# Fitting an antibody to a DUF4430 domain-containing protein

The site on this DUF4430 domain-containing protein mixes hydrophobic side chains with acidic, basic and amide groups, many of them on loops. A binder has to cover the greasy surface without stranding polar groups away from water or a hydrogen-bonding partner.

The target sequence: MKKIMVTLAVGMGMFGVLGGSTITASAAKVHTGIPKVFRNKTYKAKTFHEEGLASHASIKFGTKAMRYTPAFAIDVYTTYKVKYKYLGKHTYYLVGRIYGNAPEGGIPWRYKIKYYNAHKIYAKDLTFANPRYTNFIFRR

The starting antibody Fv, VH and VL: VH: QVQLVQSGAEVKKPGASVKVSCKASGYTFTDSAMHWVRQAPGQGLEWMGYIINSNGVAKYNEKFKGKATMTSDTSASTAYMELSSLRSDDTAVYYCARYGPPSYGNLGYWGQGTTVTVSS VL: DIVMTQSPSTLSASVGDRVTITCKASQSIDKYLAWYQQKPGKAPKLLISDASKLQSGVPSRFSGSGSGTEFTLTISSLQPDDFATYFCQQSKGLRLTFGQGTKLEIK

The predicted pose of the binder on its target:
Amino acid sequence: MKKIMVTLAVGMGMFGVLGGSTITASAAKVHTGIPKVFRNKTYKAKTFHEEGLASHASIKFGTKAMRYTPAFAIDVYTTYKVKYKYLGKHTYYLVGRIYGNAPEGGIPWRYKIKYYNAHKIYAKDLTFANPRYTNFIFRR
Amino acid sequence: QVQLVQSGAEVKKPGASVKVSCKASGYTFTDSAMHWVRQAPGQGLEWMGYIINSNGVAKYNEKFKGKATMTSDTSASTAYMELSSLRSDDTAVYYCARYGPPSYGNLGYWGQGTTVTVSS
Amino acid sequence: DIVMTQSPSTLSASVGDRVTITCKASQSIDKYLAWYQQKPGKAPKLLISDASKLQSGVPSRFSGSGSGTEFTLTISSLQPDDFATYFCQQSKGLRLTFGQGTKLEIK
Repeated sequence: MKKIMVTLAVGMGMFGVLGGSTITASAAKVHTGIPKVFRNKTYKAKTFHEEGLASHASIKFGTKAMRYTPAFAIDVYTTYKVKYKYLGKHTYYLVGRIYGNAPEGGIPWRYKIKYYNAHKIYAKDLTFANPRYTNFIFRR
Repeated sequence: QVQLVQSGAEVKKPGASVKVSCKASGYTFTDSAMHWVRQAPGQGLEWMGYIINSNGVAKYNEKFKGKATMTSDTSASTAYMELSSLRSDDTAVYYCARYGPPSYGNLGYWGQGTTVTVSS
Repeated sequence: DIVMTQSPSTLSASVGDRVTITCKASQSIDKYLAWYQQKPGKAPKLLISDASKLQSGVPSRFSGSGSGTEFTLTISSLQPDDFATYFCQQSKGLRLTFGQGTKLEIK
């Protein structure tokens, strides 16, 4: 009982119930690492102006991690140990853990990414992002 | 562990300047902006501005333009705030702070504060 | 700038009381509001982010609610350790503003 409950809790803990969980998200198979379509690519959002400053967000995907730089670089973070579910309609749900800017043991971090083509994606930070600085069309 | 350790208390005369330091550890210094917050004796918290440590660009609360200058030294993982032409109403505790946990807008990590006293 | 107005400025209460502190924004800040506790001689401590998200290590008697322009911090059963000054702070944009503070005193 304890071993089974711990195993289930760890599995549920990483993906959780996808914030009001859809049947598609709950049923989707878990894959390790960054989705192949994004793997080892860097994407950049449009230039964004605020308070007389100009900046842009960017995402650098590795094979098992991703580095997210929000506009103005006010809190840059790398999400490690990424796993994903494909939700259909070219949409991916990614979960990993951030460290360094988080309590000991890190905290889970979640993204929803729609793939349009090799040069264009839409990425949403689902955890604590202000969409004004995080959620953009990203291009390469 | 994220730590912000500030320089010690300062006593200054009107017209002088002071430079407060904030040494950061436990994270990549250039991955987060440094904010500065003032608290005059018996008063509330006032946001003074931030500096983006990766490029040295600072944005100030209009109230402190011309009074405060924010800089950083990435090789020392240290942010600085200099106050010029000190007056008695510049007497306050000055805090450095940064966002945490990684989320926009919450100052989760604070220095211990630096008391600056301006008196004749 | 977005003006944050707290009420009351001072609140006297007894251990065990339920207390509520209100914070009003001069314009909508959606959910982008934090609450801090500050004790004399100490730096502020983040209690709540995003209006209602309790920070790790903060007792469950603290709760936050609200969105848009009106927000509350509630302490369900006041403890001796809770006598402090409380600040709200908005972060809708890159510029932060604090409420003026609410001093919670022992009656």

Numbering runs sequentially along each chain and follows no antibody scheme. Every structure and binding outcome here is a computational prediction, and none comes from an assay. Each trial modifies the running best, initially the starting design, and is compared with it.

## 1. VH D31Q

It is through VH D31Q that the binder is modified, and its predicted affinity falls. In CDR-H1, the aspartate forms a salt bridge with target R67 and rests against target V76. Glutamine keeps only the backbone hydrogen bond to V76, so the missing negative charge is a likely cause. The aspartate stays.

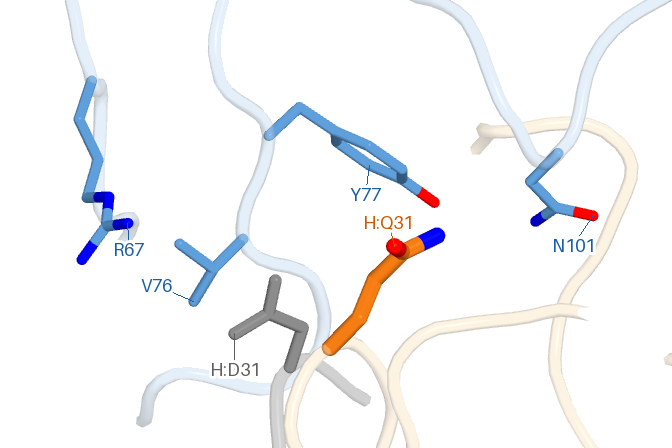
VH D31Q, with the old side chain in gray, the new one in orange, and target R67, V76, Y77 and N101 in blue. Throughout, dashed lines are the polar contacts of just the one model drawn; the discussion ignores those that don't recur across predictions.

## 2. VH N53P and P101N, VL K92R and L94F

The way I see it, these four substitutions are a predicted loss for binding. In CDR-L3, VL R92 gains a backbone hydrogen bond to target N130 but sits near the like-charged target R132, while VL F94 trades target E50 for L53. Neither VH position makes much contact, before or after. Elsewhere, VH A33 loses its backbone hydrogen bond and packing with target I74, which may outweigh the gains. Nothing is kept.

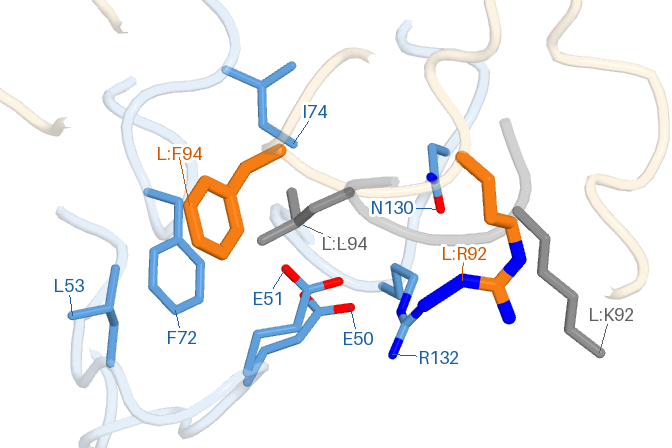
VL L94F and K92R with target E50, L53, F72, I74, N130 and R132.

## 3. VH V57I, VL K53V

Pairing VH V57I with VL K53V appears inconsequential for predicted binding. Either side chain at VH 57 only grazes target L53. In CDR-L2, the shorter valine gives up the lysine's contact with target F128, suggesting that this contact contributes little. The running best stands.

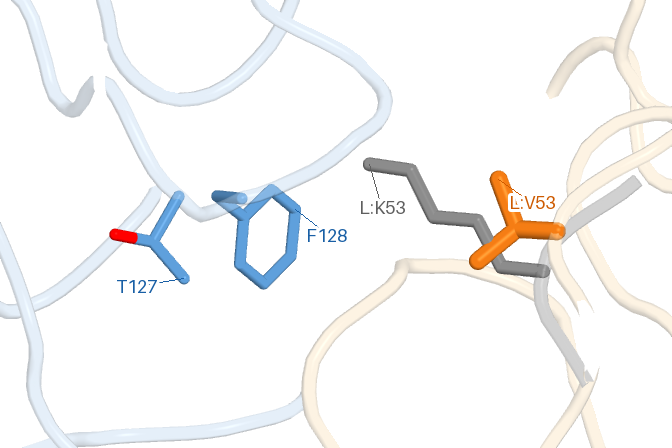
VL K53V with target T127 and F128.

## 4. VH Y104D, VL L94Y

The binder is modified through VH Y104D and VL L94Y, and its predicted affinity falls sharply. Beforehand, VH Y104 lies against target N130 and Y133, and VL L94 against target E50, F72, I74 and Y133. The variant cannot be placed reliably, so its contacts are unknown. A charge and a bulkier, more polar ring could each disturb this partly hydrophobic patch. Both are discarded.

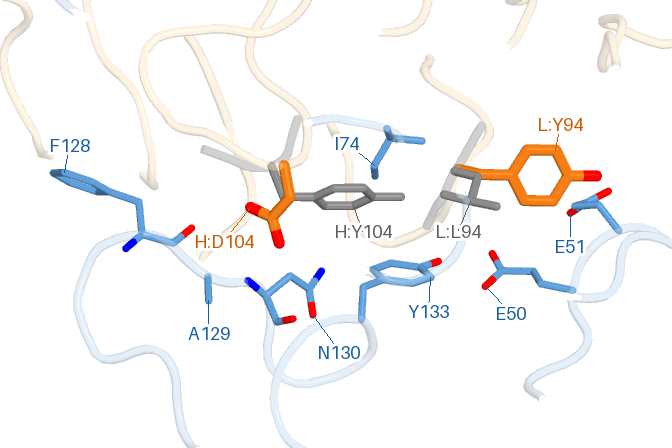
VL L94Y and VH Y104D laid onto the earlier design's pose, with target E50, I74, N130 and Y133.

## 5. VH S32Y

The way I see it, VH S32Y is a non-event for predicted binding. The CDR-H1 serine brushes target I74 and D75, whereas tyrosine settles against D75. A ring beside a carboxylate probably offers little hydrophobic benefit, and serine remains.

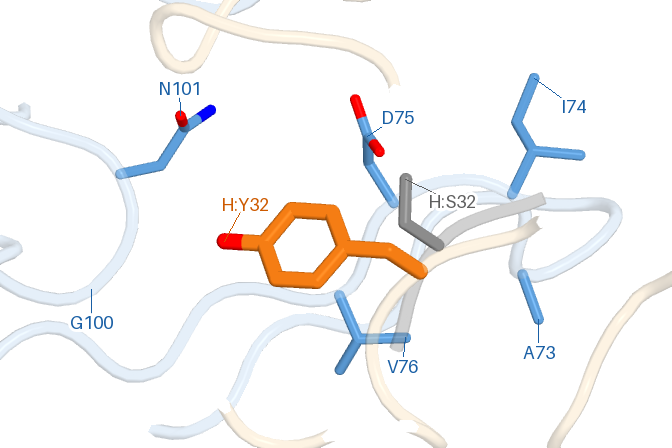
VH S32Y with target I74, D75, V76 and N101.

## 6. VH P102L, VL L94F

VH P102L with VL L94F appears detrimental to modelled binding. The CDR-H3 proline touches target I98, N101, A102 and W109, but leucine reaches only target I107. VL F94 gains a backbone hydrogen bond to target E50 while losing target I74 and Y133. Both larger side chains thus cover less of the site, perhaps because their shapes fit poorly. Neither is retained.

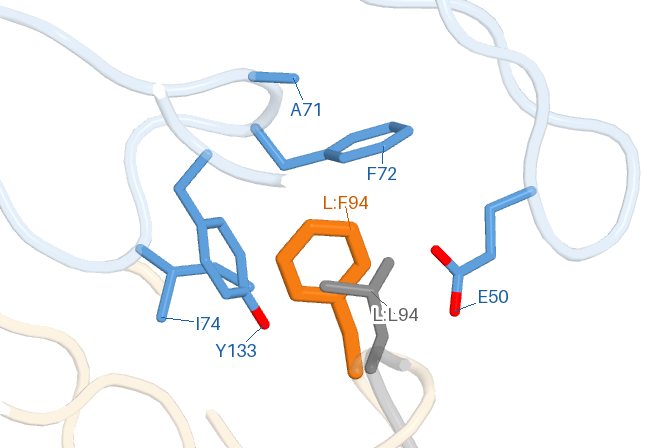
VL L94F with target E50, F72, I74 and Y133.

## 7. VH I52M and P101A, VL Y32N and R95P

With these four substitutions, the binder's expected affinity drops steeply. Originally, VL Y32 leans on target N130 and VL R95 on target E51, while the two VH residues barely reach the target. No dependable pose emerges for the variant. Removing one proline and adding another could reshape both CDR3 loops, but that is conjecture. The set is dropped.

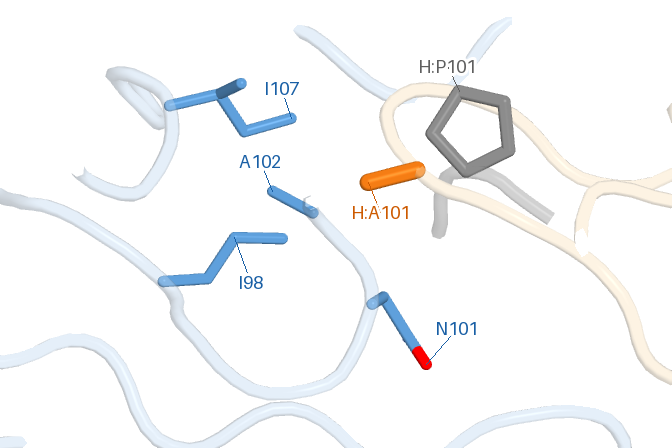
VH P101A with target I98, N101, A102 and I107.

## 8. VH Y104T

As I read it, VH Y104T leaves predicted binding about where it was. Tyrosine's packing against target N130 and Y133 gives way to a glancing contact with target A129. The ring seems dispensable in this version of CDR-H3, though the running best keeps it.

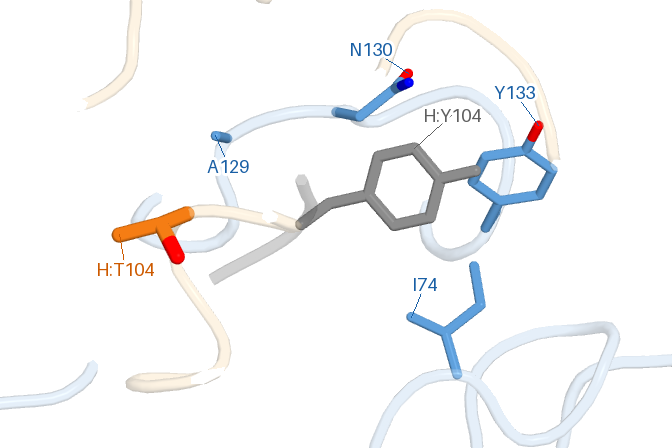
VH Y104T with target I74, A129, N130 and Y133.

## 9. VH K59H

VH K59H appears beneficial to predicted binding. The CDR-H2 lysine holds target E51 through a salt bridge, packing and a hydrogen bond to its backbone. Histidine instead lies against target L53, and VL L94 picks up contact with E51. A compact ring on a leucine may be worth more than an ion pair that must shed water and immobilize a long side chain. This variant becomes the running best.

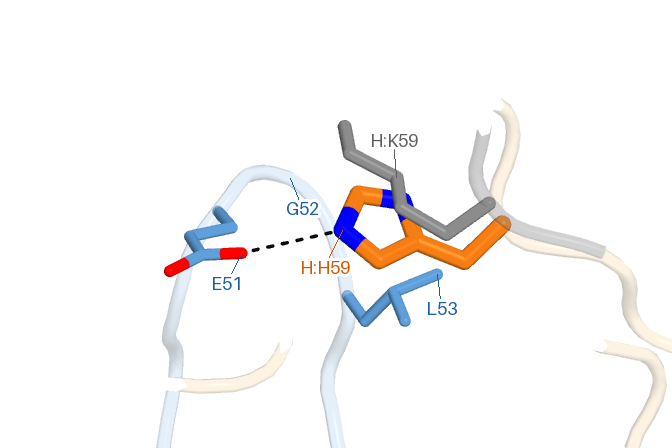
VH K59H with target E51, G52 and L53.

## 10. VH V57Y and S103A

It is through VH V57Y and S103A that the binder changes, and its computed affinity falls. The CDR-H2 tyrosine reaches target L53, where valine has no stable contact. In CDR-H3, serine skims target A129, while alanine skims target D75 and Y77. These contacts do not explain the decline, and the pair is set aside.

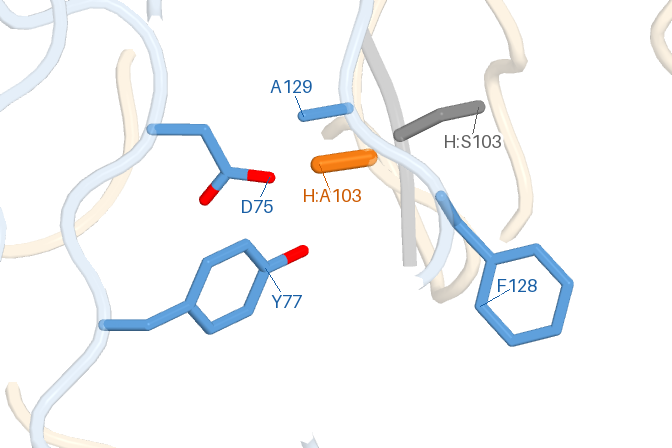
VH S103A with target D75, Y77, F128 and A129.

## 11. VH Y50M, VL K92R

The way I see it, VH Y50M with VL K92R is a predicted gain for binding. Methionine in CDR-H2 gives up the tyrosine's contact with target I74. The backbone hydrogen bond at VL 92 moves from target N130 to R132, with two positive charges now close together. The contacts offer no clear reason for the gain, and neither substitution can be credited alone. Both are carried forward alongside VH K59H.

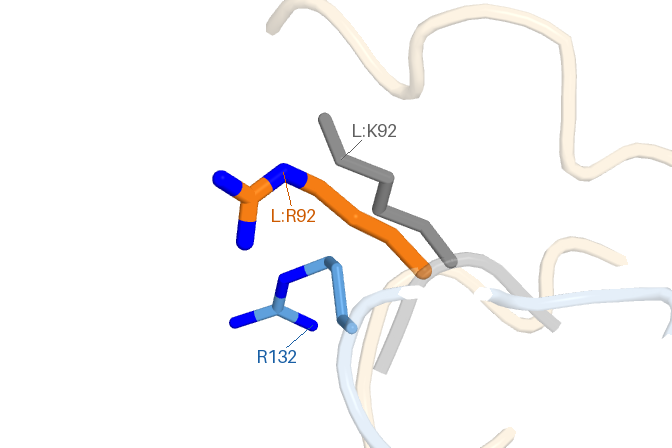
VL K92R with target R132.

## 12. VL S52T

VL S52T appears inconsequential for modelled binding. Neither serine nor threonine at this CDR-L2 position holds a contact with the target, which fits the result despite some reshuffling around CDR-H3. Serine stays.

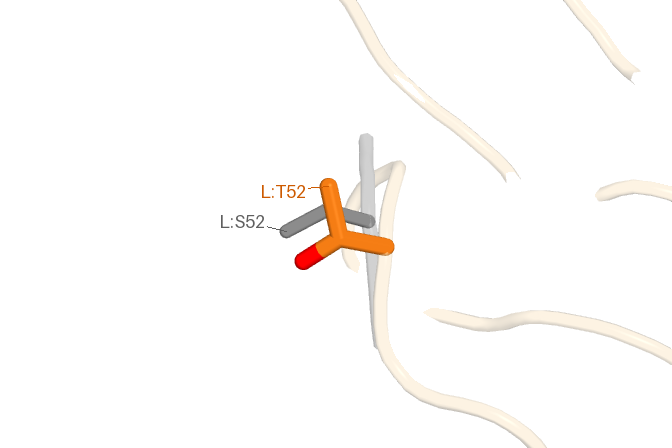
VL S52T, with no target residue close enough to be drawn.

## 13. VH A33D and Y99F, VL Y32K and G93N

These four substitutions modify the binder, and its predicted affinity falls a long way. VH 33 goes from lightly touching target A73 and I74 to bonding with the backbone of target D75, which puts two carboxylates close together. Nearby, VH D31 and S32 lose their hydrogen bonds to the backbone of target V76 and I74, respectively. The other three positions largely keep their contacts, so repulsion that displaces CDR-H1 is a plausible, though unisolated, cause. None is kept.

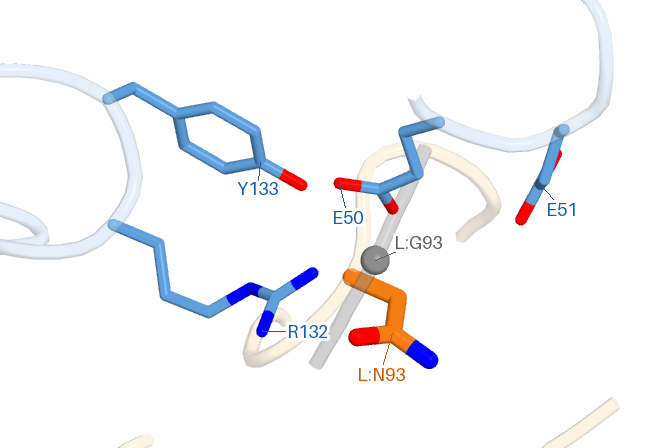
VL G93N with target E50, E51, R132 and Y133.

## 14. VH S54T and Y109F, VL R92G and L94Y

To my eye, this set is a large predicted loss for binding. In the running best, VH Y109 hydrogen-bonds to target N101, VL R92 has a backbone bond with target R132, and VL L94 fits against target F72 and Y133. VH S54 only grazes target A73. The variant's pose is too uncertain to interpret. VL L94Y also features in the steep decline of trial 4, making it a suspect. The running best is unchanged.

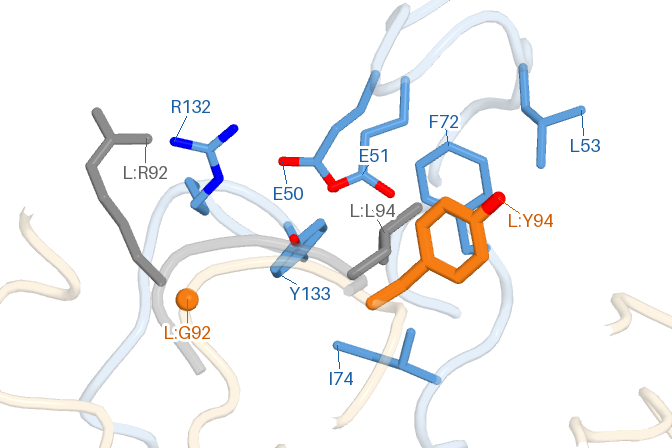
VL L94Y and R92G with target E51, F72, R132 and Y133.

## 15. VH V57T, R98T and S103N, VL S91A

This combination appears beneficial to predicted binding. VH N103 sits against target A129, which serine only brushes, while VH T98 gives up the arginine's current salt bridge with target D75. VH 57 and VL 91 remain marginal. Elsewhere, VH Y27 and Y99 engage target N101, and VH P101 reaches target I98. CDR-H3 may be settling more snugly, although the substitution responsible cannot be identified. All four join the running best.

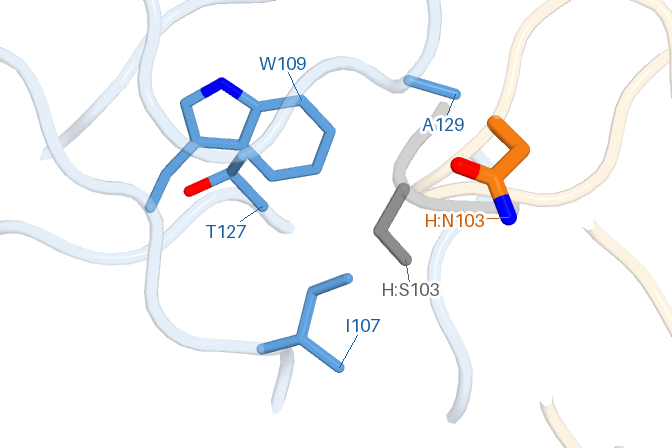
VH S103N with target I107, W109, T127 and A129.

## 16. VH P101F and P102G

It is through VH P101F and P102G that CDR-H3 is modified, and predicted affinity falls. Together the prolines cover target I98, N101, A102, I107 and W109. Phenylalanine meets target I98, Y99 and N101, glycine makes only faint contacts, and VH Y99 and Y109 lose their hydrogen bonds with target N101. The prolines probably supply both nonpolar surface and stiffness, and they stay.

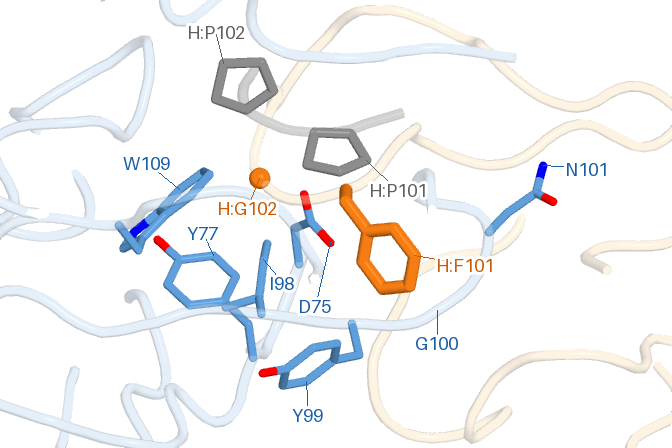
VH P101F and P102G with target I98, Y99, N101 and W109.

## 17. VH I52L, Y104R and Y109F, VL R95H

The way I see it, these substitutions are a loss for computed binding. VH 104 leaves target I74, F128 and Y133 for a salt bridge with target D75 and a place beside target I98 and W109, apparently displacing VH P101. VH F109 lacks the hydroxyl to bond with target N101, and VL H95 loses the salt bridge to target E51. Gains such as VH L52 reaching target I74 seem not to compensate, and nothing is carried forward.

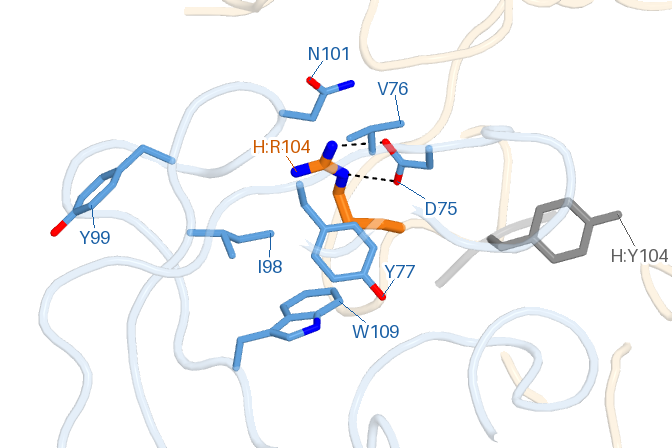
VH Y104R, with the old binder laid onto the new pose, beside target D75, I98, N101 and W109.

## What this target wants

The overall best comes from trial 15 and is predicted to bind far better than the start, with a confidently modelled interface. It carries VH Y50M, V57T, K59H, R98T and S103N, plus VL S91A and K92R.

Its sequence: VH: QVQLVQSGAEVKKPGASVKVSCKASGYTFTDSAMHWVRQAPGQGLEWMGMIINSNGTAHYNEKFKGKATMTSDTSASTAYMELSSLRSDDTAVYYCATYGPPNYGNLGYWGQGTTVTVSS VL: DIVMTQSPSTLSASVGDRVTITCKASQSIDKYLAWYQQKPGKAPKLLISDASKLQSGVPSRFSGSGSGTEFTLTISSLQPDDFATYFCQQARGLRLTFGQGTKLEIK

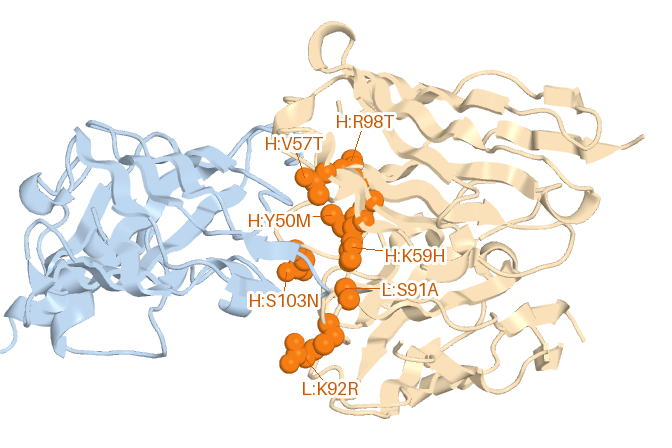
The final complex, with the target in pale blue, the binder in pale orange and side chains that differ from the start as orange spheres.

The predictions favor compact nonpolar side chains on the hydrophobic patches: prolines at VH 101 and 102 against target I98, I107 and W109, and leucine at VL 94 against target F72 and Y133. Every variant that replaces one of these fares worse, though always with other substitutions present. VH Y99 and Y104 add aromatic cover over target I74, although threonine is tolerated at VH 104 in the starting design.

Around these patches, the predictions favor aspartate at VH 31 facing target R67 and histidine at VH 59 beside target E51 and L53, each supported by a single substitution. With less certainty, they favor tyrosine at VH 109 for target N101, asparagine at VH 103 against target A129, and arginine at VL 95 for target E51.

They argue against an aromatic ring at VL 94, an acid at VH 33 beside target D75, a charge at VH 104, and changes that loosen the backbone pairing of CDR-H1 with target I74 to V76. A salt bridge alone is a poor guide, since two of the predicted improvements give one up while gaining packing.